# Designing a nanobody against small nuclear ribonucleoprotein E

An arginine projecting from a beta strand is the most distinctive residue of this site on small nuclear ribonucleoprotein E, a subunit of the spliceosomal Sm ring. Around it lie hydrophobic strand residues, an acidic loop and one face of a helix.

Target sequence: MSSHKATGKKSMLPPINLIFKYLQQQSPVTIWLYEQTQSRIQGKIRGFDEFMNIVIDDAVEISTKDGSKEELGRILLKGDNITLISSLDV

Starting nanobody: QVQLVESGGGLVQAGGSLRLSCVVSGSISNVIQMGWYRQAPGKQRELVAAILSSGRTAYVDSVKGRFTISKDNAKKTVYLQMNSLKPEDTADYFCNLISYGDTIKEVWGQGTQVTVSS

Structure prediction before any mutation:
């Protein structure tokens, strides 16, 4: 069997230690979504799985156009929609 | 409805071992994460170890190499094996479960006290 492009996705697990550190520290994070480039999500990670499905507490949707905010509370973000996760304080 | 019941806490000398158990009752579908948290008097509850639905595990630095989280799906039980215990491990230990389905659910147990004497 050739170990070409298709097999790499299944073996690429999320960086569990980084996500775990955000969870442990209750660090605010910013999450960027593939098909909603006009907004981003900020909140605190509450739990996650190996497919990057992530429960976010105190979630806020922030418009990238004008900075307006919508409080979402506790949400689940499906991993296939997540582009990037970063810490707010660095 | 889902309930978590912890057991296995107690008094142990420094350097000793304890094994905590968390029995899950009720329907448990779409669990994304289970974990153990602890809370010492006057301190905030902190995550100690997590286990994902796949069986992958993660630990805070202070317990790596000493604590092991594991699960037995047939018994609906999650364990925390605590070795080389230190007085600073003294706390109430809580089992936690996060799942989703129609709604996101987070469930806590009532806790089990661990006291490590020097």
């Amino acid at each position: 069997m050739s170990s070409h492009k298709a097999t790499g996705k299944k073996s690429m697990l999320p960086p569990i230690n980084l996500i775990f550190k955000y969870l442990q520290q209750q660090s605010p994070v910013t999450i960027w979504l593939y098909e909603q480039t006009q907004s981003r999500i900020q909140g605190k990670i509450r739990g996650f799985d190996e497919f990057m499905n992530i429960v976010i507490d105190d979630a806020v949707e922030i418009s990238t156009k004008d900075g307006s905010k919508e409080e979402l509370g506790r949400i689940l973000l499906k991993g296939d929609n997540i582009t990037l996760i970063s810490s707010l304080d660095v | 409805q889902v309930q978590l019941v912890e057991s296995g806490g107690g008094l142990v000398q420094a350097g000793g071992s304890l094994r905590l158990s968390c029995v899950v009752s009720g329907s448990i579908s779409n669990v994304i994460q289970m974990g153990w948290y602890r809370q010492a008097p006057g301190k905030q509850r902190e995550l100690v170890a997590a286990i994902l639905s796949s069986g992958r595990t993660a630990y805070v630095d202070s317990v790596k190499g000493r604590f092991t989280i594991s699960k037995d799906n047939a018994k609906k039980t999650v364990y925390l094996q605590m070795n080389s215990l230190k007085p600073e491990d003294t706390a109430d230990y809580f089992c936690n479960l996060i799942s989703y389905g129609d709604t996101i659910k987070e469930v806590w147990g009532q806790g089990t006290q661990v006291t490590v004497s020097s």

Numbering runs sequentially along each chain and follows no antibody scheme. The arginine is target Arg46, which, together with target Arg74, forms salt bridges to Glu106 in the binder's CDR3. CDR1 rests against target Phe48 and Asp49, CDR2 reaches from the helix to target Glu50, and framework residues cover target Phe20, Leu23 and Gln24.

All structures and outcomes here come from comparing computer-predicted complexes, and none was measured. Each mutant is made from the best design so far, the incumbent, and judged against it.

## 1. Leu52Arg/Tyr59His/Ile98Ser/Tyr100Phe

This mutant ranks worse than the starting design. The complex cannot be modelled with confidence, so only the old contacts are known. Binder Leu52 lies against target Ile16, Phe48, Asp49 and Glu50, and Tyr59 grazes target Phe20. In CDR3, Ile98 meets target Arg46, while Tyr100 touches target Leu76 and hydrogen-bonds to Lys78. Making two hydrophobic contact residues polar may be costly, but no single swap can be blamed.

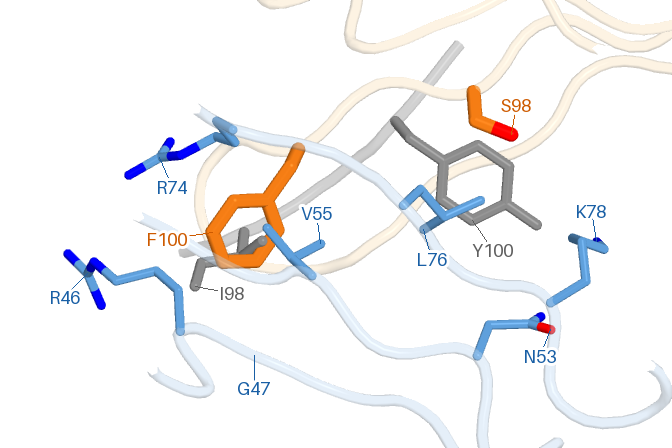
Tyr100Phe and Ile98Ser near target Arg46, Leu76 and Lys78, with old side chains gray, new ones orange and target residues blue. Each close-up shows one of several predicted models, with close polar atoms joined by dashes; the text follows the consensus of the predictions, so the two can differ.

## 2. Tyr100Asp

Tyr100Asp leaves the ranking about the same, and the starting design stays. Aspartate keeps the contact with target Leu76 but loses the hydrogen bond to Lys78. Elsewhere, binder Ile98 gains target Val55, and binder Glu106 comes close to the like charge of target Asp57. The aromatic ring appears dispensable.

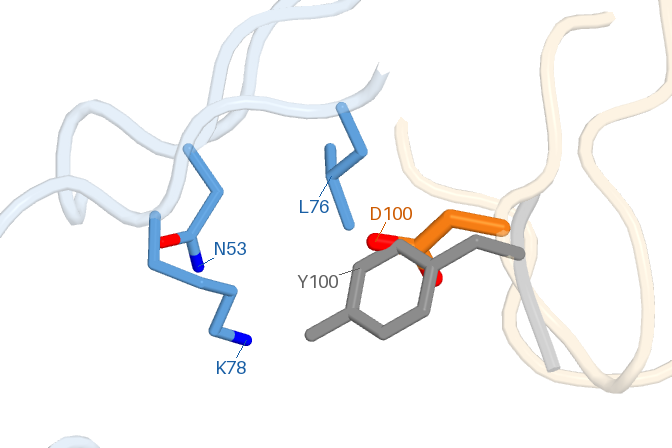
Tyr100Asp beside target Asn53, Leu76 and Lys78.

## 3. Ile32Leu

Ile32Leu gives a better predicted binder and becomes the incumbent. This CDR1 residue still sits against target Phe48 and Asp49 and now reaches Asn53 too. Leucine branches farther from the backbone than isoleucine, which may fit the same hydrophobic bulk more closely to the surface. The gain comes even though binder Tyr100 loses its hydrogen bond to target Lys78.

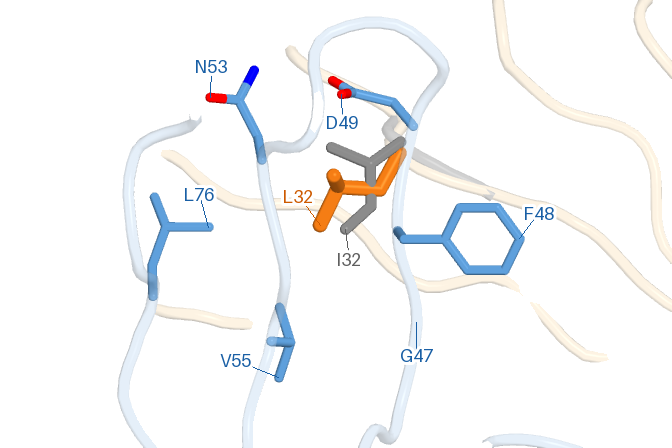
Ile32Leu among target Phe48, Asp49 and Asn53.

## 4. Leu32Pro/Leu52Met

The pair ranks far worse than the incumbent. Both binder leucines touch target Phe48 and Asp49 beforehand, and the mutant has no reliable placement on the target. Proline could distort CDR1, and flexible methionine could fill the CDR2 position less well, but their effects cannot be separated.

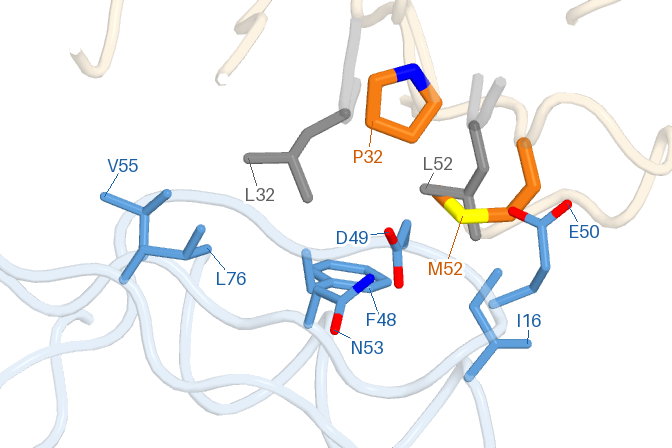
Leu32Pro and Leu52Met with target Ile16, Phe48, Asp49, Glu50 and Asn53.

## 5. Arg56Ala

With Arg56Ala the design ranks about level, and the swap is not kept. The CDR2 arginine leans on target Ile16, whereas alanine makes no lasting contact. That interaction, and the positive charge, seem to contribute little at this stage.

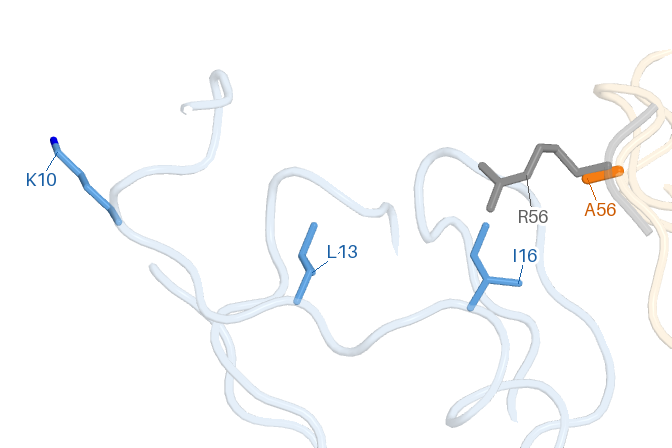
Arg56Ala near target Lys10, Leu13 and Ile16.

## 6. Ile104Glu

Ile104Glu is expected to reduce affinity. The CDR3 isoleucine covers a largely hydrophobic patch made by target Val55, Arg74, Ile75 and Leu76. Glutamate only brushes Arg74, and binder Ile98 also loses contact with target Arg46. A nearby positive charge apparently cannot compensate for placing a carboxylate on this nonpolar surface.

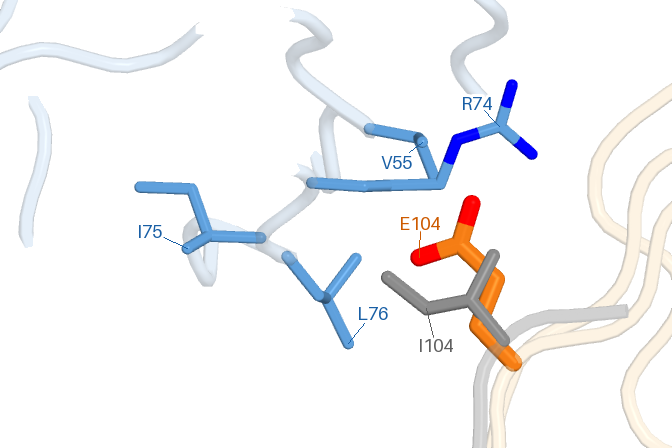
Ile104Glu against target Val55, Arg74, Ile75 and Leu76.

## 7. Leu32His/Thr57Tyr/Tyr100Ile/Glu106Pro

This mutant ranks far lower. Its bound arrangement is too uncertain to show new contacts. Binder Thr57 has no stable contact to lose, but the other swaps replace the leucine on target Phe48, the tyrosine on target Leu76 and the glutamate paired with target Arg46 and Arg74. Losing the salt bridges is one plausible cause among several.

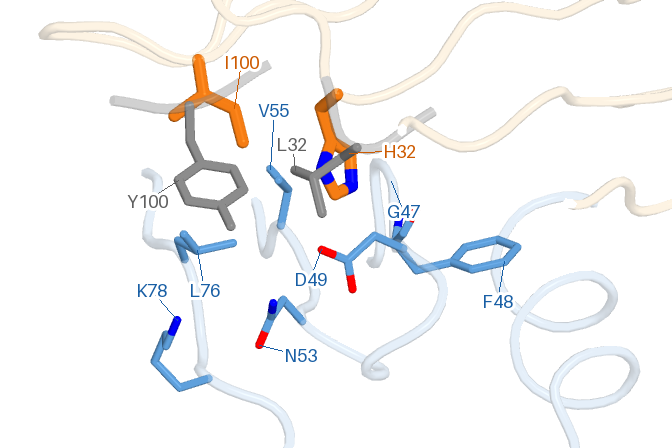
Leu32His and Tyr100Ile near target Phe48, Asp49, Leu76 and Lys78.

## 8. Leu32Arg

Leu32Arg makes a poorer predicted binder. Arginine forms a salt bridge with target Asp49 but gives up leucine's contacts with Phe48 and Asn53. New contacts appear elsewhere, from binder Gln33 to target Phe48, binder Glu46 to target Gln24 and binder Tyr100 to target Asp49, without making up the loss. A close nonpolar fit seems to be worth more here than a charge pair.

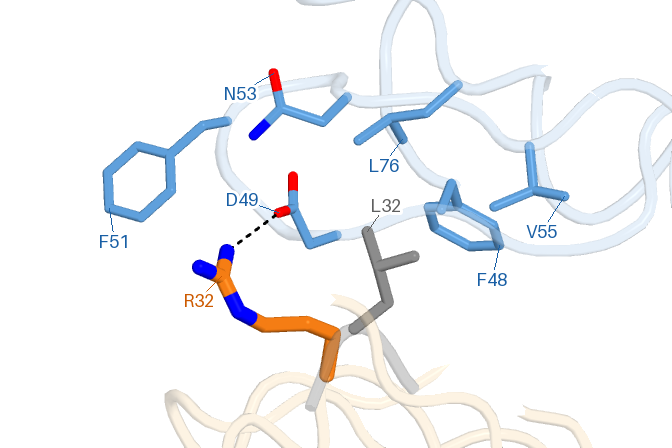
Leu32Arg beside target Phe48, Asp49 and Asn53.

## 9. Glu106Asp

Glu106Asp ranks higher and is carried forward with Leu32. The shorter acid keeps both salt bridges, while its packing shifts from target Arg46 to Arg74. Binder Asn96 gains a hydrogen bond to target Arg46, binder Ile98 reaches target Val55, and binder Tyr100 recovers its bond to target Lys78. Removing one methylene may let CDR3 settle closer without sacrificing the charge.

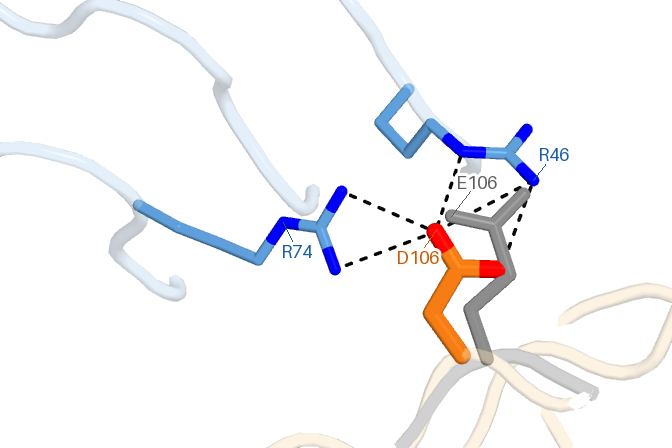
Glu106Asp with target Arg46 and Arg74.

## 10. Asp106Tyr

The design ranks lower with Asp106Tyr. The ring lies against target Arg46, Val55 and Arg74 but cannot form salt bridges. Target Arg46 also loses its hydrogen bonds from binder Tyr37 and Asn96 and its contact with Ile98. Binder Leu32 adds target Gly47 and Val55, and binder Glu46 bonds to target Gln24, yet these gains appear to be a poor exchange for the polar network around the arginines.

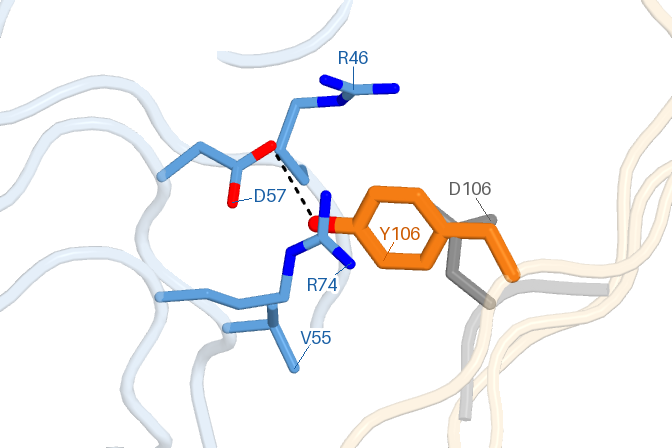
Asp106Tyr among target Arg46, Val55, Asp57 and Arg74.

## 11. Tyr100Asp

On the incumbent carrying Leu32 and Asp106, Tyr100Asp again makes no clear difference and is not kept. The contact with target Leu76 survives, the bond to Lys78 goes, and binder Val60 picks up target Phe20. A neutral result in both backgrounds suggests that the Lys78 bond matters little.

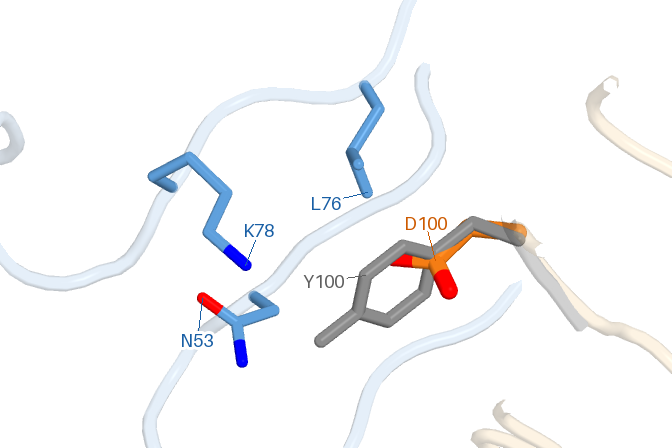
Tyr100Asp near target Asn53, Leu76 and Lys78.

## 12. Ser54Arg/Ala58Ser

Together these CDR2 swaps are expected to enhance affinity, and both enter the incumbent. Arg54 retains serine's packing and backbone hydrogen bond with target Glu50 and extends to target Phe51. Ser58 touches target Phe20, as alanine does. Binder Ser53, Gly55 and Arg56 all gain backbone hydrogen bonds to Glu50, so the loop now cradles that residue. This may explain the improvement, although neither swap is tested alone.

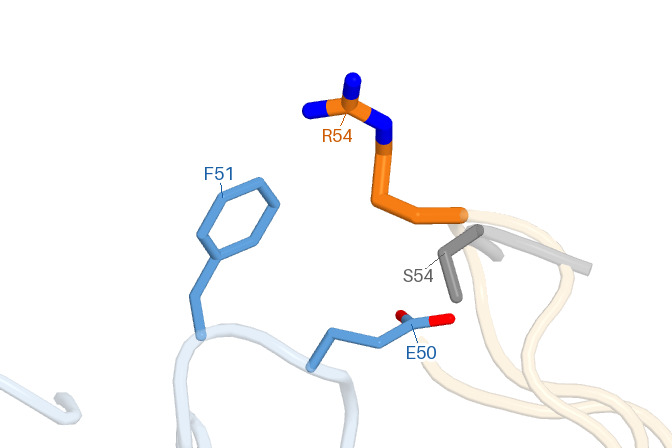
Ser54Arg beside target Glu50 and Phe51.

## 13. Leu32Gln/Asp106Ser

This mutant is a far poorer predicted binder. Gln32 stays on target Phe48 and Asp49 and hydrogen-bonds to the target backbone at Phe48 and Asn53. Ser106 hardly reaches target Arg74, both salt bridges vanish, and binder Tyr37 and Asn96 release target Arg46. Binder Gln33 and Ile98 gain contact with target Gly47, and Gln33 bonds to the Arg46 backbone. The loss of the acid echoes Asp106Tyr and probably matters, but a polar residue at position 32 may share the blame.

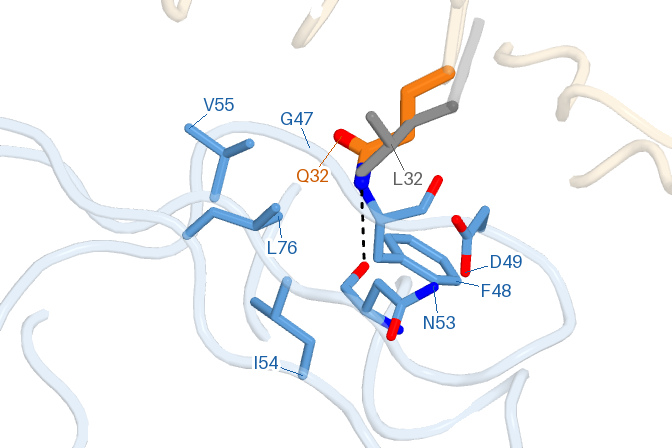
Leu32Gln among target Gly47, Phe48, Asp49 and Asn53.

## 14. Arg56Thr/Ser58Leu/Tyr100Asp/Gly101Ser

The combination ranks better, and all four swaps are carried forward. Thr56 gives up arginine's contacts with target Ile16 and Asn17, but keeps the backbone bond to Glu50 and adds a side-chain hydrogen bond to it. Leu58 spans target Phe20 and Phe48, where serine meets only Phe20. Asp100 stays on target Leu76 without the Lys78 bond, and position 101 makes no stable contact before or after. Binder Gln33 also gains target Gly47, and Val60 gains target Phe20.

Since Tyr100Asp alone is neutral in earlier backgrounds, the CDR2 swaps are the likelier contributors, with a hydroxyl suiting the carboxylate and a leucine suiting the aromatic rings. Neither is isolated, however.

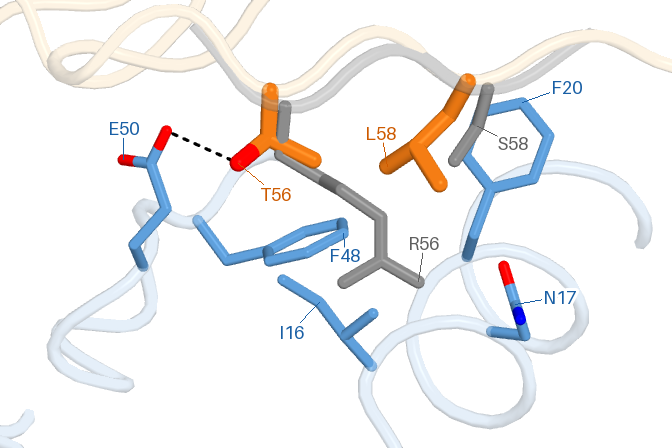
Arg56Thr and Ser58Leu with target Ile16, Asn17, Phe20, Phe48 and Glu50.

## 15. Gln33Met

Gln33Met ranks about even with the incumbent, which stays. The CDR1 glutamine touches target Gly47 and hydrogen-bonds to the Phe48 backbone. Methionine loses that bond and lies against target Leu23, Gly47 and Phe48, so added nonpolar contact may roughly offset the lost polar one.

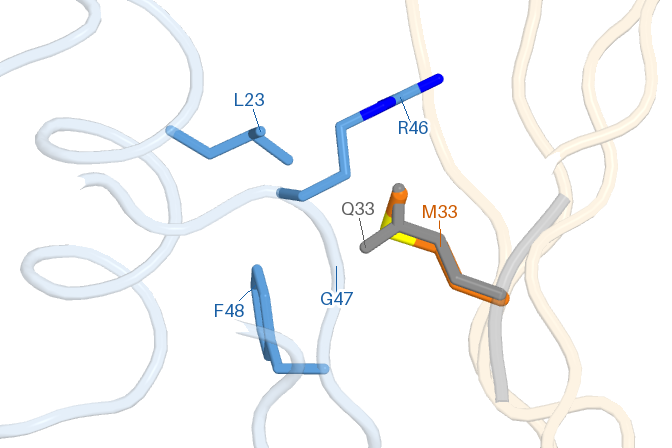
Gln33Met near target Leu23, Gly47 and Phe48.

## 16. Gln33Met/Asp100Tyr

Predicted affinity is essentially unchanged by this pair, and neither swap is kept. Met33 touches target Leu23 and Gly47, again without the backbone bond. Tyr100 remains on target Leu76 and restores the hydrogen bond to Lys78, with no evident benefit.

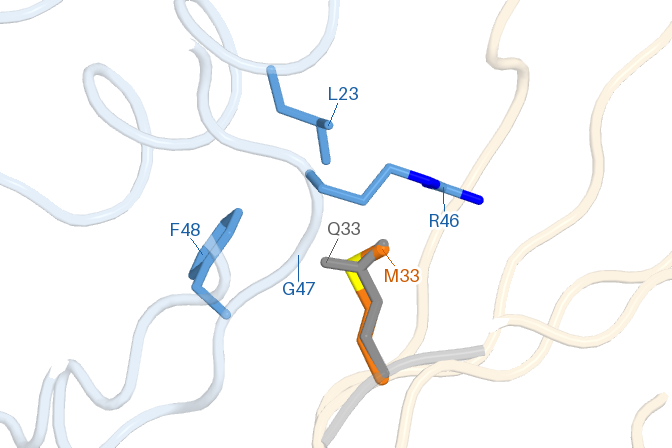
Gln33Met with target Leu23, Arg46, Gly47 and Phe48.

## The final design and what the target wants

The best design is mutant 14, which ranks far better than the start and has a confidently predicted interface. It carries Ile32Leu/Ser54Arg/Arg56Thr/Ala58Leu/Tyr100Asp/Gly101Ser/Glu106Asp.

Final sequence: QVQLVESGGGLVQAGGSLRLSCVVSGSISNVLQMGWYRQAPGKQRELVAAILSRGTTLYVDSVKGRFTISKDNAKKTVYLQMNSLKPEDTADYFCNLISDSDTIKDVWGQGTQVTVSS

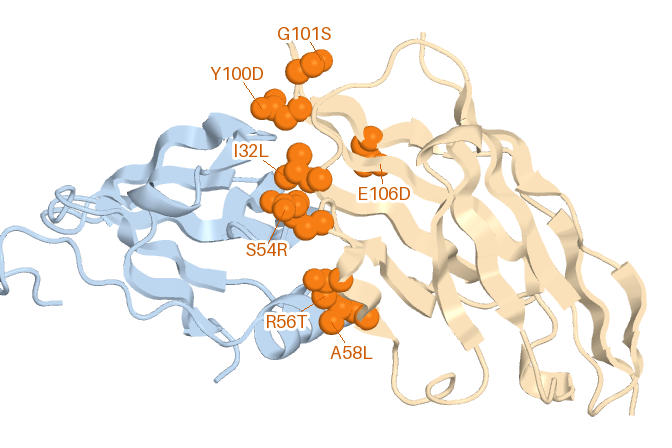
The final complex, with the target pale blue, the binder pale orange and side chains that differ from the start as orange spheres.

The predictions favor an acid at binder position 106, aspartate over glutamate, to pair with target Arg46 and Arg74, supported by hydrogen bonds from binder Tyr37 and Asn96 to Arg46. They also favor aliphatic side chains nearby: isoleucine at 104 over target Val55, Ile75 and Leu76, and leucine at 32 against target Phe48, Asp49 and Asn53.

In CDR2, the preferred loop surrounds target Glu50 with backbone hydrogen bonds. Arg54 reaches target Phe51, Thr56 adds a hydroxyl for Glu50, and Leu58 bridges target Phe20 and Phe48, though the evidence for each comes only from combined swaps. Binder Leu47, Leu52 and Val60 remain as nonpolar cover for the target helix. There is more freedom at position 33, which accepts glutamine or methionine, and at 100, which accepts tyrosine or aspartate.

The predictions argue against removing the acid at 106, and against trading hydrophobic fit for glutamate at 104 or arginine at 32, even with an opposite charge close by. Proline at 32 or 106 and replacements of Leu52 also warrant caution, although they appear only in combinations that rank lower.